Client: My target is L-rhamnose mutarotase: MSRLALHSRLIAGTEQSYEREHARVWPELITVMRAAGIDDWSIWRSGRDLFHLVECDDYEAAVARLADDPVDQRWQQHMSRFVEGFAQNADGGRTLRHVWTMSEQLG
My starting design is this nanobody: QLQLVESGGGLVQAGGSLRLSCTASGSANVLGWFRQGPGKEREFVASISVSDGIIYYVDSVKGRFTISRDNAKNTLYLQMNSLKSEDTAVYYCAAFIIKGIQIERHWGKGTRVTVSS

This is the structural model for those sequences.
């Protein structure tokens, strides 16, 4: 099971609105994300910063499967009111360099 | 590199109208307008989905502002009617390229709108 860490930012002043929208993410979005190969997705917020932990064996393939999905497109438009995005120079949105995992060290 | 060029800002009396334009150098999934008032954070104003035409407005401009798009000219418009002093801001054109579950956002340089009483 591969895990990826991502970093995105909110537009200032939208922090509470973003959290309200995630009180119940659209069930149809969850369905298409899982069908694309995403096994889990957790999001943490500190100020305007969002930190994502994504469990997905092939994140690039999952992103490609979602690229033209109409449910994903509508969700991303909905989020565009709140999310500034990645730094735009982030490489595929999975640019956080992995440093260490305890269990990988243990074997 | 996607580039966005705004125009149409200026000085207008309260109750008046302005039409903002934004020409994009490439394709995007969502086009929109944001604004930043004096001493305030940038805030969402309106957006339009390129593929299906779904539009959002912030509540404070609903019924007064109309977002629209000319596909042939790759140009986004914001018709602003019944302007109020609180609409005074620098207005930014924004383009969003959706890469699956991630977005790439591009900003214009902004155009100033000043509403006088």
């Amino acid at each position: 099971m591969s895990r990826l860490a991502l970093h995105s930012r909110l537009i200032a002043g939208t922090e509470q609105s973003y959290e309200r929208e995630h009180a119940r993410v659209w069930p149809e979005l969850i369905t298409v994300m899982r069908a694309a190969g995403i096994d889990d997705w957790s999001i943490w917020r500190s100020g305007r910063d969002l930190f994502h932990l994504v469990e997905c064996d092939d994140y690039e393939a999952a992103v490609a499967r979602l690229a033209d999905d109409p449910v994903d497109q509508r969700w991303q438009q909905h989020m565009s009111r709140f999310v500034e995005g990645f730094a735009q120079n982030a490489d595929g949105g999975r640019t956080l360099r992995h440093v260490w995992t305890m269990s990988e060290q243990l074997g | 590199q996607l580039q966005l060029v705004e125009s149409g800002g200026g000085l207008v009396q309260a109750g008046g109208s302005l039409r903002l334009s934004c020409t994009a150098s490439g394709s995007a999934n969502v086009l929109g307008w944001f604004r930043q008032g004096p001493g305030k954070e940038r805030e969402f104003v309106a957006s339009i989905s390129v593929s299906d035409g779904i539009i959002y407005y912030v509540d404070s401009v609903k019924g007064r502002f109309t977002i629209s798009r000319d596909n042939a000219k790759n140009t986004l418009y914001l018709q602003m009617n019944s302007l109020k002093s609180e609409d005074t801001a620098v207005y930014y054109c924004a383009a969003f390229i959706i890469k699956g579950i991630q977005i790439e956002r591009h900003w214009g340089k902004g155009t100033r709108v000043t509403v006088s009483s």
How does it sit?

Consultant: The structures and binding outcomes here are all computed rather than measured. Numbering is sequential along each chain, without an antibody scheme.

The binder's CDR3 loop makes most of the contacts. Its F96 rests on target S80, and its I98 on target Q73 and Q76. Its I101 nestles among target W41, Y59 and L66, while its Q102 hydrogen-bonds to Y59. Its I103 lies against target Q76, V83 and G85, and its R105 bonds to the nearby target backbone. From the framework, F44 and Y56 lean on target R81.

Client: Which direction does predicted binding move with S49->L + I101->Y?

Consultant: Sharply downward. Binder S49 only grazes target Q77, whereas I101 fits among hydrophobic side chains. The mutant has no reliable pose, so its contacts are unknown. Tyrosine may crowd that pocket, but neither substitution can be singled out.

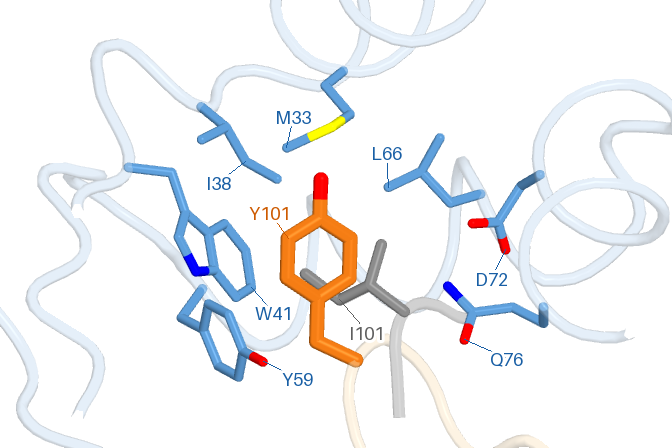
I101->Y is overlaid on the starting pose, with the old side chain gray, the new one orange, and target residues including W41, Y59 and L66 blue. Only one of the repeated predictions is pictured each time, with dashes for its possible hydrogen bonds; the discussion ignores those that don't recur across predictions.

Client: What does I101->P + I103->L do to predicted affinity?

Consultant: It raises it, and this becomes the running best. Proline keeps isoleucine's pocket contacts and backbone hydrogen bond to target Q76, and adds target V63. Binder 103 trades its old neighbours for target S80, and binder Q102 picks up target L6. Proline may stiffen the loop in a useful shape, though either substitution could be responsible.

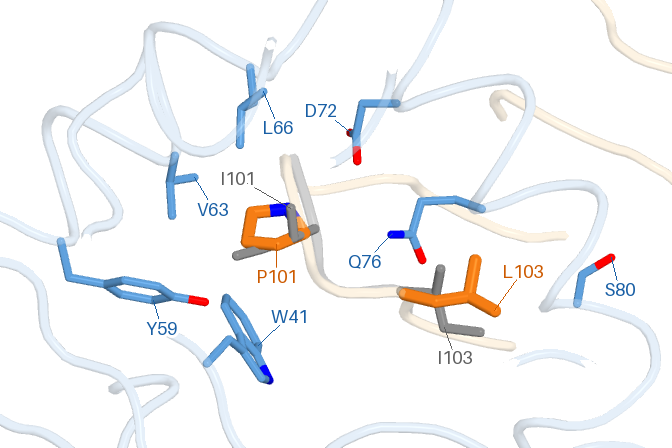
I101->P + I103->L is shown with target W41, Y59, V63, L66 and S80.

Client: Is the R105->M mutant expected to bind worse?

Consultant: Yes, worse. Arginine hydrogen-bonds to the backbone of target S80, V83 and E84, while methionine merely rests against E84. That stretch of backbone probably needs a hydrogen-bond donor, which methionine's side chain lacks.

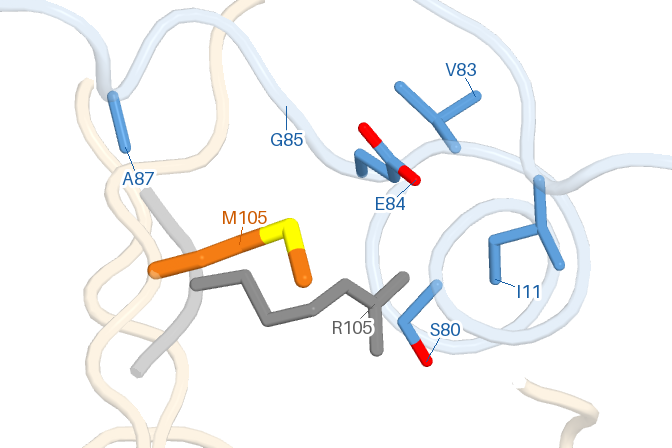
R105->M is shown with target S80, V83 and E84.

Client: Which way does modelled binding move with Q102->L?

Consultant: Nowhere; it stays about flat. Leucine still touches target F86 and R94 but gives up L6 and Y59, including the hydrogen bond. Those lost contacts seem to contribute little here.

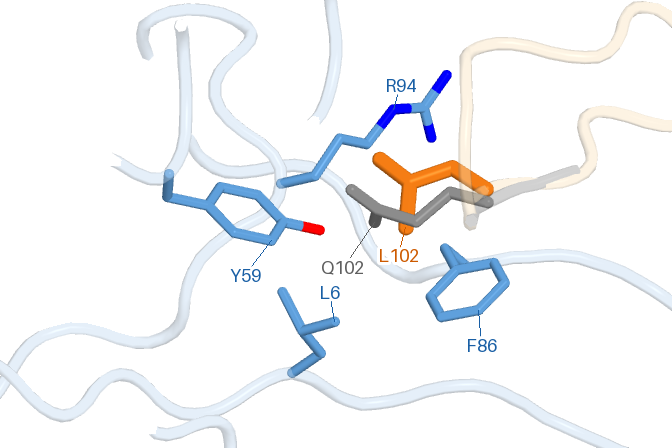
Q102->L is shown with target L6, Y59, F86 and R94.

Client: What does F96->W + R105->W do to computed affinity?

Consultant: It lowers it greatly. Binder W96 spreads beyond target S80 to Q76, M79 and V83, bonding to Q76's backbone. Binder W105 bonds to the backbone of target S80 and E84, without arginine's bond to V83. Meanwhile binder P101 loses target L66 and its bond to Q76, and binder I54 loses its bond to target Q77. Fitting both large rings may strain this version of the loop.

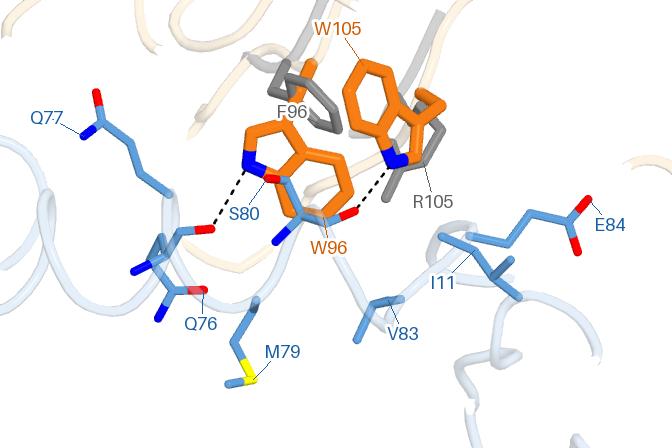
F96->W + R105->W is shown with target Q76, M79, S80, V83 and E84.

Client: Is the F96->Y mutant predicted to bind worse?

Consultant: Yes, worse. Tyrosine keeps phenylalanine's contact with target S80 and adds a hydrogen bond to its backbone, so the contacts don't explain the drop.

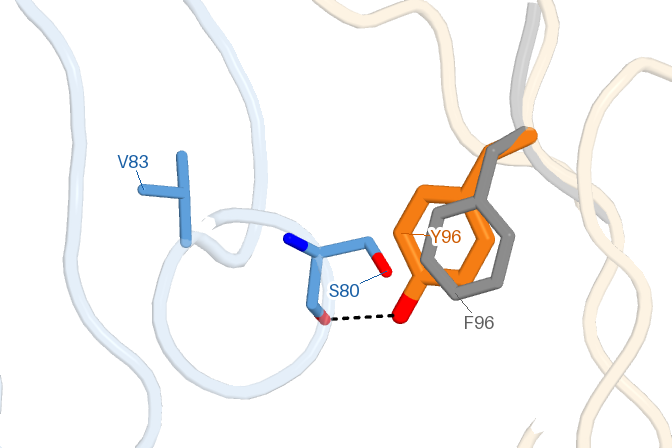
F96->Y is shown with target S80 and V83.

Client: Where does predicted binding go with F96->S?

Consultant: It stays roughly level. Serine hardly reaches target S80, and binder R105 loses its bond to the backbone of target E84. Phenylalanine's contact with S80 is apparently worth little.

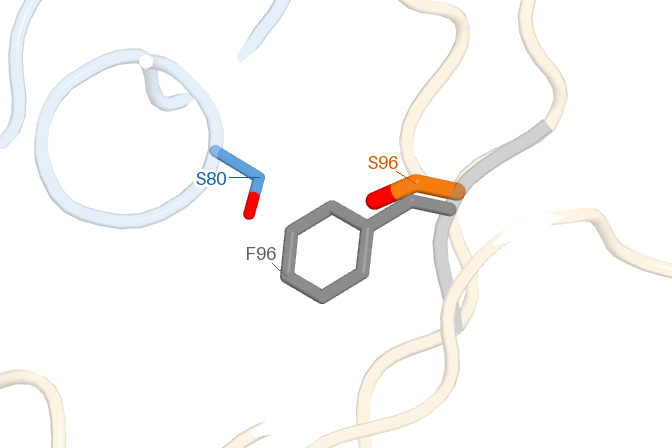
F96->S is shown with target S80.

Client: What does F96->W + L103->N do to modelled affinity?

Consultant: It raises it, and both substitutions join the running best. Tryptophan extends from target S80 to M79 and V83 and bonds to Q76's backbone. Asparagine exchanges leucine's contact with S80 for a hydrogen bond to Q76. Binder S49 and S51 also gain bonds to target Q77 as binder I54 loses one. Both new side chains plausibly suit the surface around Q76, but this mutant doesn't separate their effects.

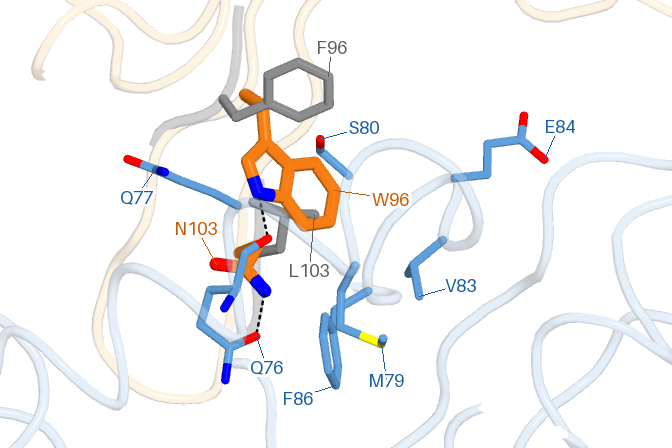
F96->W + L103->N is shown with target Q76, M79, S80 and V83.

Client: Is the R105->W mutant of that design expected to bind worse?

Consultant: No, far better, and it becomes the running best. Tryptophan retains arginine's hydrogen bonds to the backbone of target S80 and V83, adds packing against S80, and pairs its own backbone with that of target E84. Binder N103 likewise pairs with target F86, suggesting that the loop settles along the target's strand.

This design differs from the earlier double-tryptophan mutant only in having asparagine instead of leucine at 103. With both rings present, that position makes a large predicted difference.

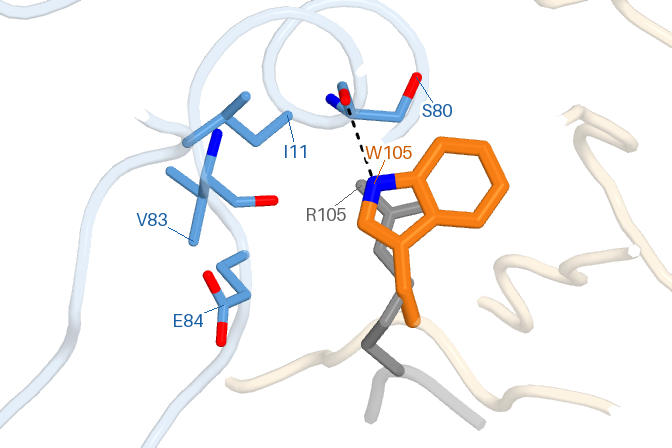
R105->W is shown with target I11, S80, V83 and E84.

Client: Which direction does computed binding move with W96->S + E104->I?

Consultant: Steeply downward. Serine keeps none of tryptophan's hold on target Q76, M79, S80 and V83. Isoleucine still meets target G85 but cannot make glutamate's salt bridge to target R94. Either loss could contribute.

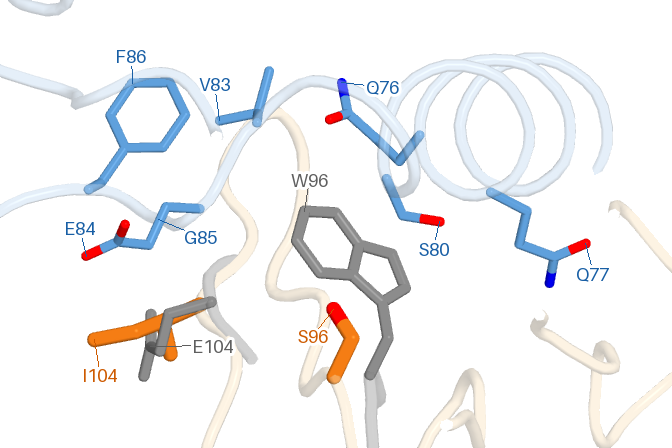
W96->S + E104->I is shown with target Q76, S80, V83 and G85.

Client: What does I98->Q + N103->F do to predicted affinity?

Consultant: It lowers it. Binder 98 leaves target Q73, Q76 and Q77 and only brushes V63 and A67. Phenylalanine touches Q76 but forfeits asparagine's hydrogen bonds to Q76 and target F86. Binder P101 also slips off target W41 and L66, so the pair may unseat the loop's tip.

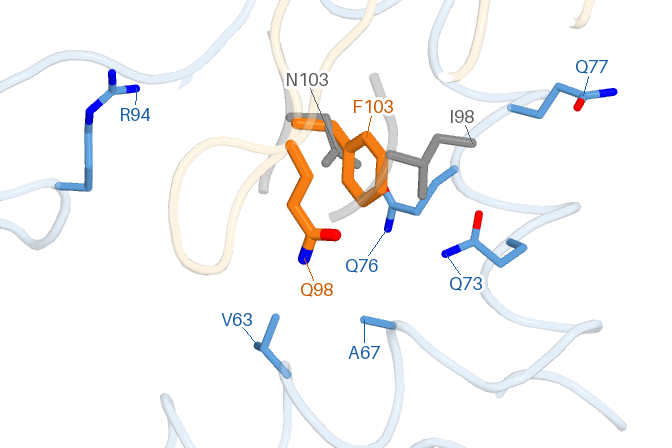
I98->Q + N103->F is shown with target V63, A67, Q73, Q76 and Q77.

Client: Is the P101->R mutant modelled to bind worse?

Consultant: Yes, worse. Arginine keeps target W41, reaches M33 and Q76, and forms a salt bridge with D72, but abandons proline's contacts with V63 and L66. The new charge pair probably cannot repay the cost of putting a long, charged side chain in a largely hydrophobic pocket.

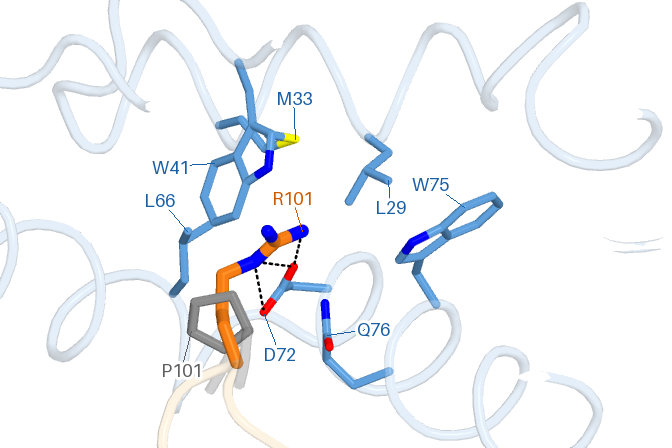
P101->R is shown with target M33, W41, L66, D72 and Q76.

Client: Which way does predicted binding move with W96->S alone?

Consultant: Far downward. Tryptophan's broad packing and its bond to the backbone of target Q76 give way to a faint touch on target S80. New contacts elsewhere, including a bond from binder Y56 to target H78, don't compensate. This substitution is enough for a large drop without any change at binder 104.

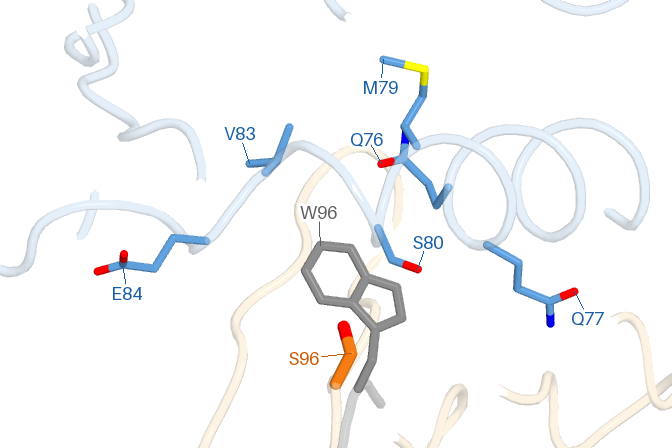
W96->S is shown with target Q76, M79, S80 and V83.

Client: What does W96->F + Q102->L do to expected affinity?

Consultant: It lowers it. Phenylalanine holds target S80 and V83 but misses M79 and Q76. Leucine retains packing with target F86 and R94 while losing L6, Y59 and the hydrogen bonds to R94. The earlier tolerance of Q102->L points toward position 96, but glutamine makes more bonds in this design, so both may matter.

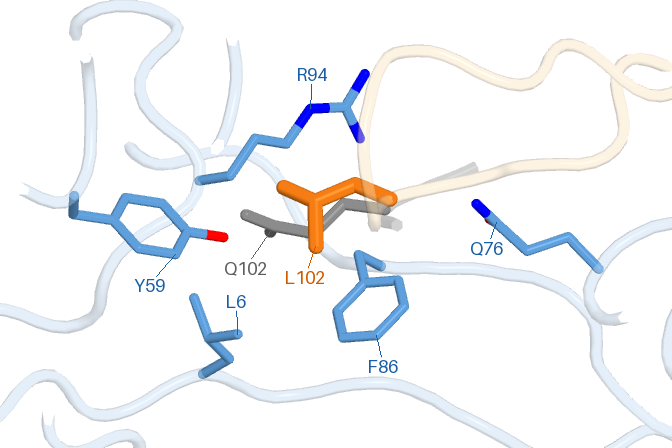
Q102->L is shown with target L6, Y59, F86 and R94.

Client: Is the S49->E + D52->H mutant predicted to bind worse?

Consultant: No, about equally. Both original residues hydrogen-bond to target Q77. Glutamate maintains a bond and adds packing, while histidine makes no lasting contact. The bond from binder 52 seems dispensable, unless glutamate offsets its loss.

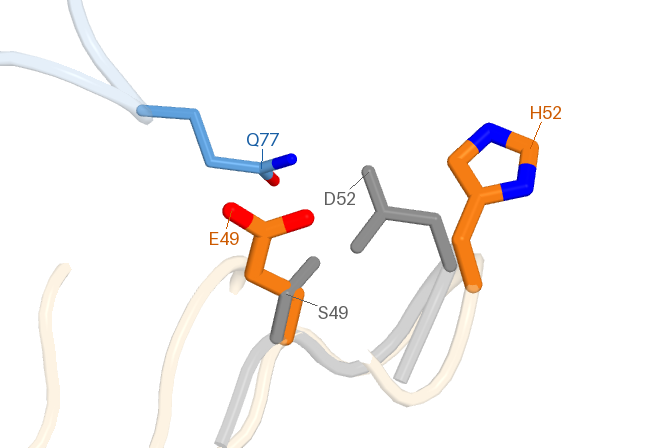
S49->E + D52->H is shown with target Q77.

Client: Where does modelled binding go with S49->D + N103->S?

Consultant: It stays about level. Aspartate only skims target Q77, losing serine's bond. Binder 103 still touches target Q76 but loses its bonds to Q76 and F86, while binder E104 gains one to F86's backbone. That may compensate, and asparagine's particular bonds appear replaceable.

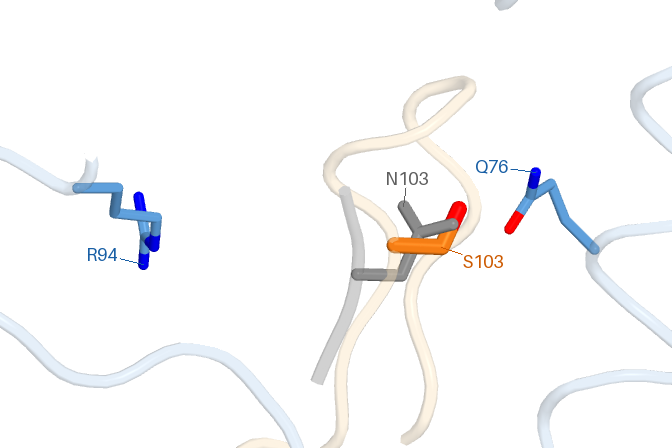
N103->S is shown with target Q76 and R94.

Client: What does W96->G do to computed affinity?

Consultant: It lowers it greatly. With no side chain, glycine leaves the patch of target Q76, M79, S80 and V83 without the ring, and binder Q102 loses packing against target L6 and Y59. As with serine, this suggests that tryptophan anchors the loop.

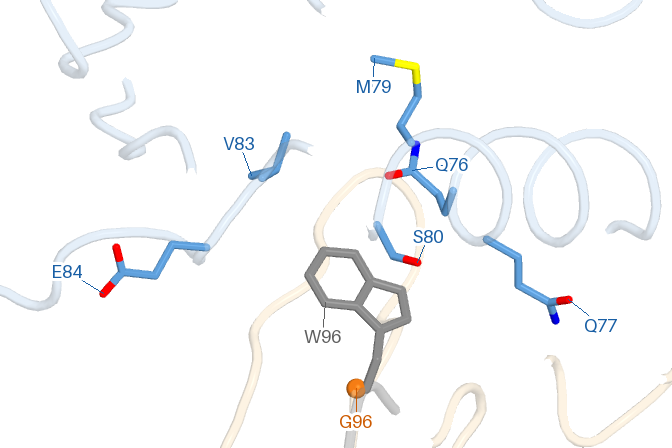
W96->G is shown with target Q76, M79, S80 and V83.

Client: Is the K99->L + G100->Y mutant expected to bind worse?

Consultant: Yes, far worse. Lysine just brushes target V63 and A67, and leucine finds no stable partner. Tyrosine presses against target V63, L66, A67 and Q76, which glycine only grazes. However, binder P101 loses target W41 and L66, and binder I98 loses target Q73. The ring may wedge the loop away, or the turn may need glycine's flexibility, though a role for leucine isn't excluded.

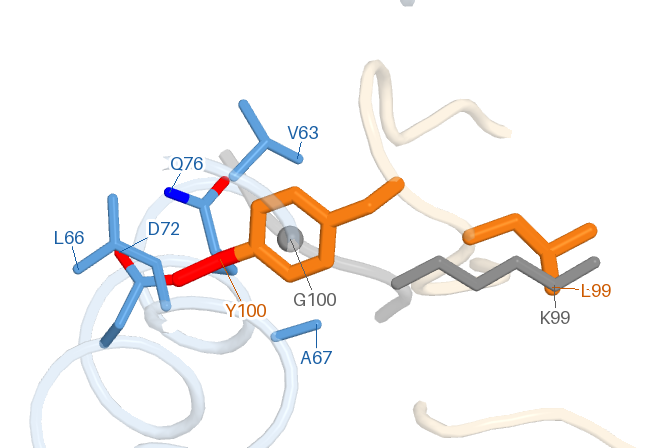
K99->L + G100->Y is shown with target V63, L66, A67 and Q76.

Client: Which design comes out best overall?

Consultant: The one carrying F96->W + I101->P + I103->N + R105->W relative to the start. It is predicted to bind far better, with a confidently modelled interface.
Its sequence is: QLQLVESGGGLVQAGGSLRLSCTASGSANVLGWFRQGPGKEREFVASISVSDGIIYYVDSVKGRFTISRDNAKNTLYLQMNSLKSEDTAVYYCAAWIIKGPQNEWHWGKGTRVTVSS

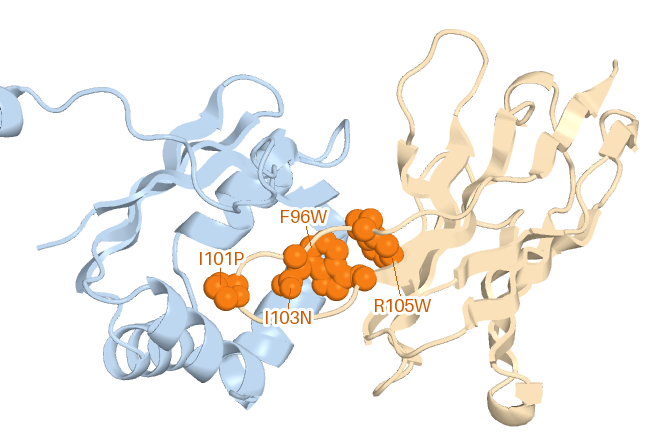
The final complex has the target in pale blue and the binder in pale orange, with side chains that differ from the start as orange spheres.

Client: What does this target want from a binder?

Consultant: The predictions favor a CDR3 loop that fills the target's hydrophobic pocket, covers the helical surface around Q76 and S80, and pairs with the strand at E84 to F86.

At binder 96 they favor tryptophan, which offers a broad surface and a hydrogen-bond donor. At 105 they favor a donor toward the target backbone: arginine over methionine, and tryptophan over arginine once W96 and N103 are present. With both tryptophans, a small polar residue suits 103, where asparagine far outdoes leucine and serine appears tolerable. At 101, a compact nonpolar residue such as proline suits target W41, V63 and L66.

Keeping binder I98, G100 and E104 is reasonable, although they change only in pairs and their individual worth is uncertain. Binder 49 and 52 look more forgiving, as does 102 in an earlier design.

The predictions disfavor shrinking W96, putting arginine at 101 and, less certainly, placing bulky residues at 100, 101 or 103. They also favor judging substitutions in combination, since added contacts at one position can come with lost contacts along the rest of the loop.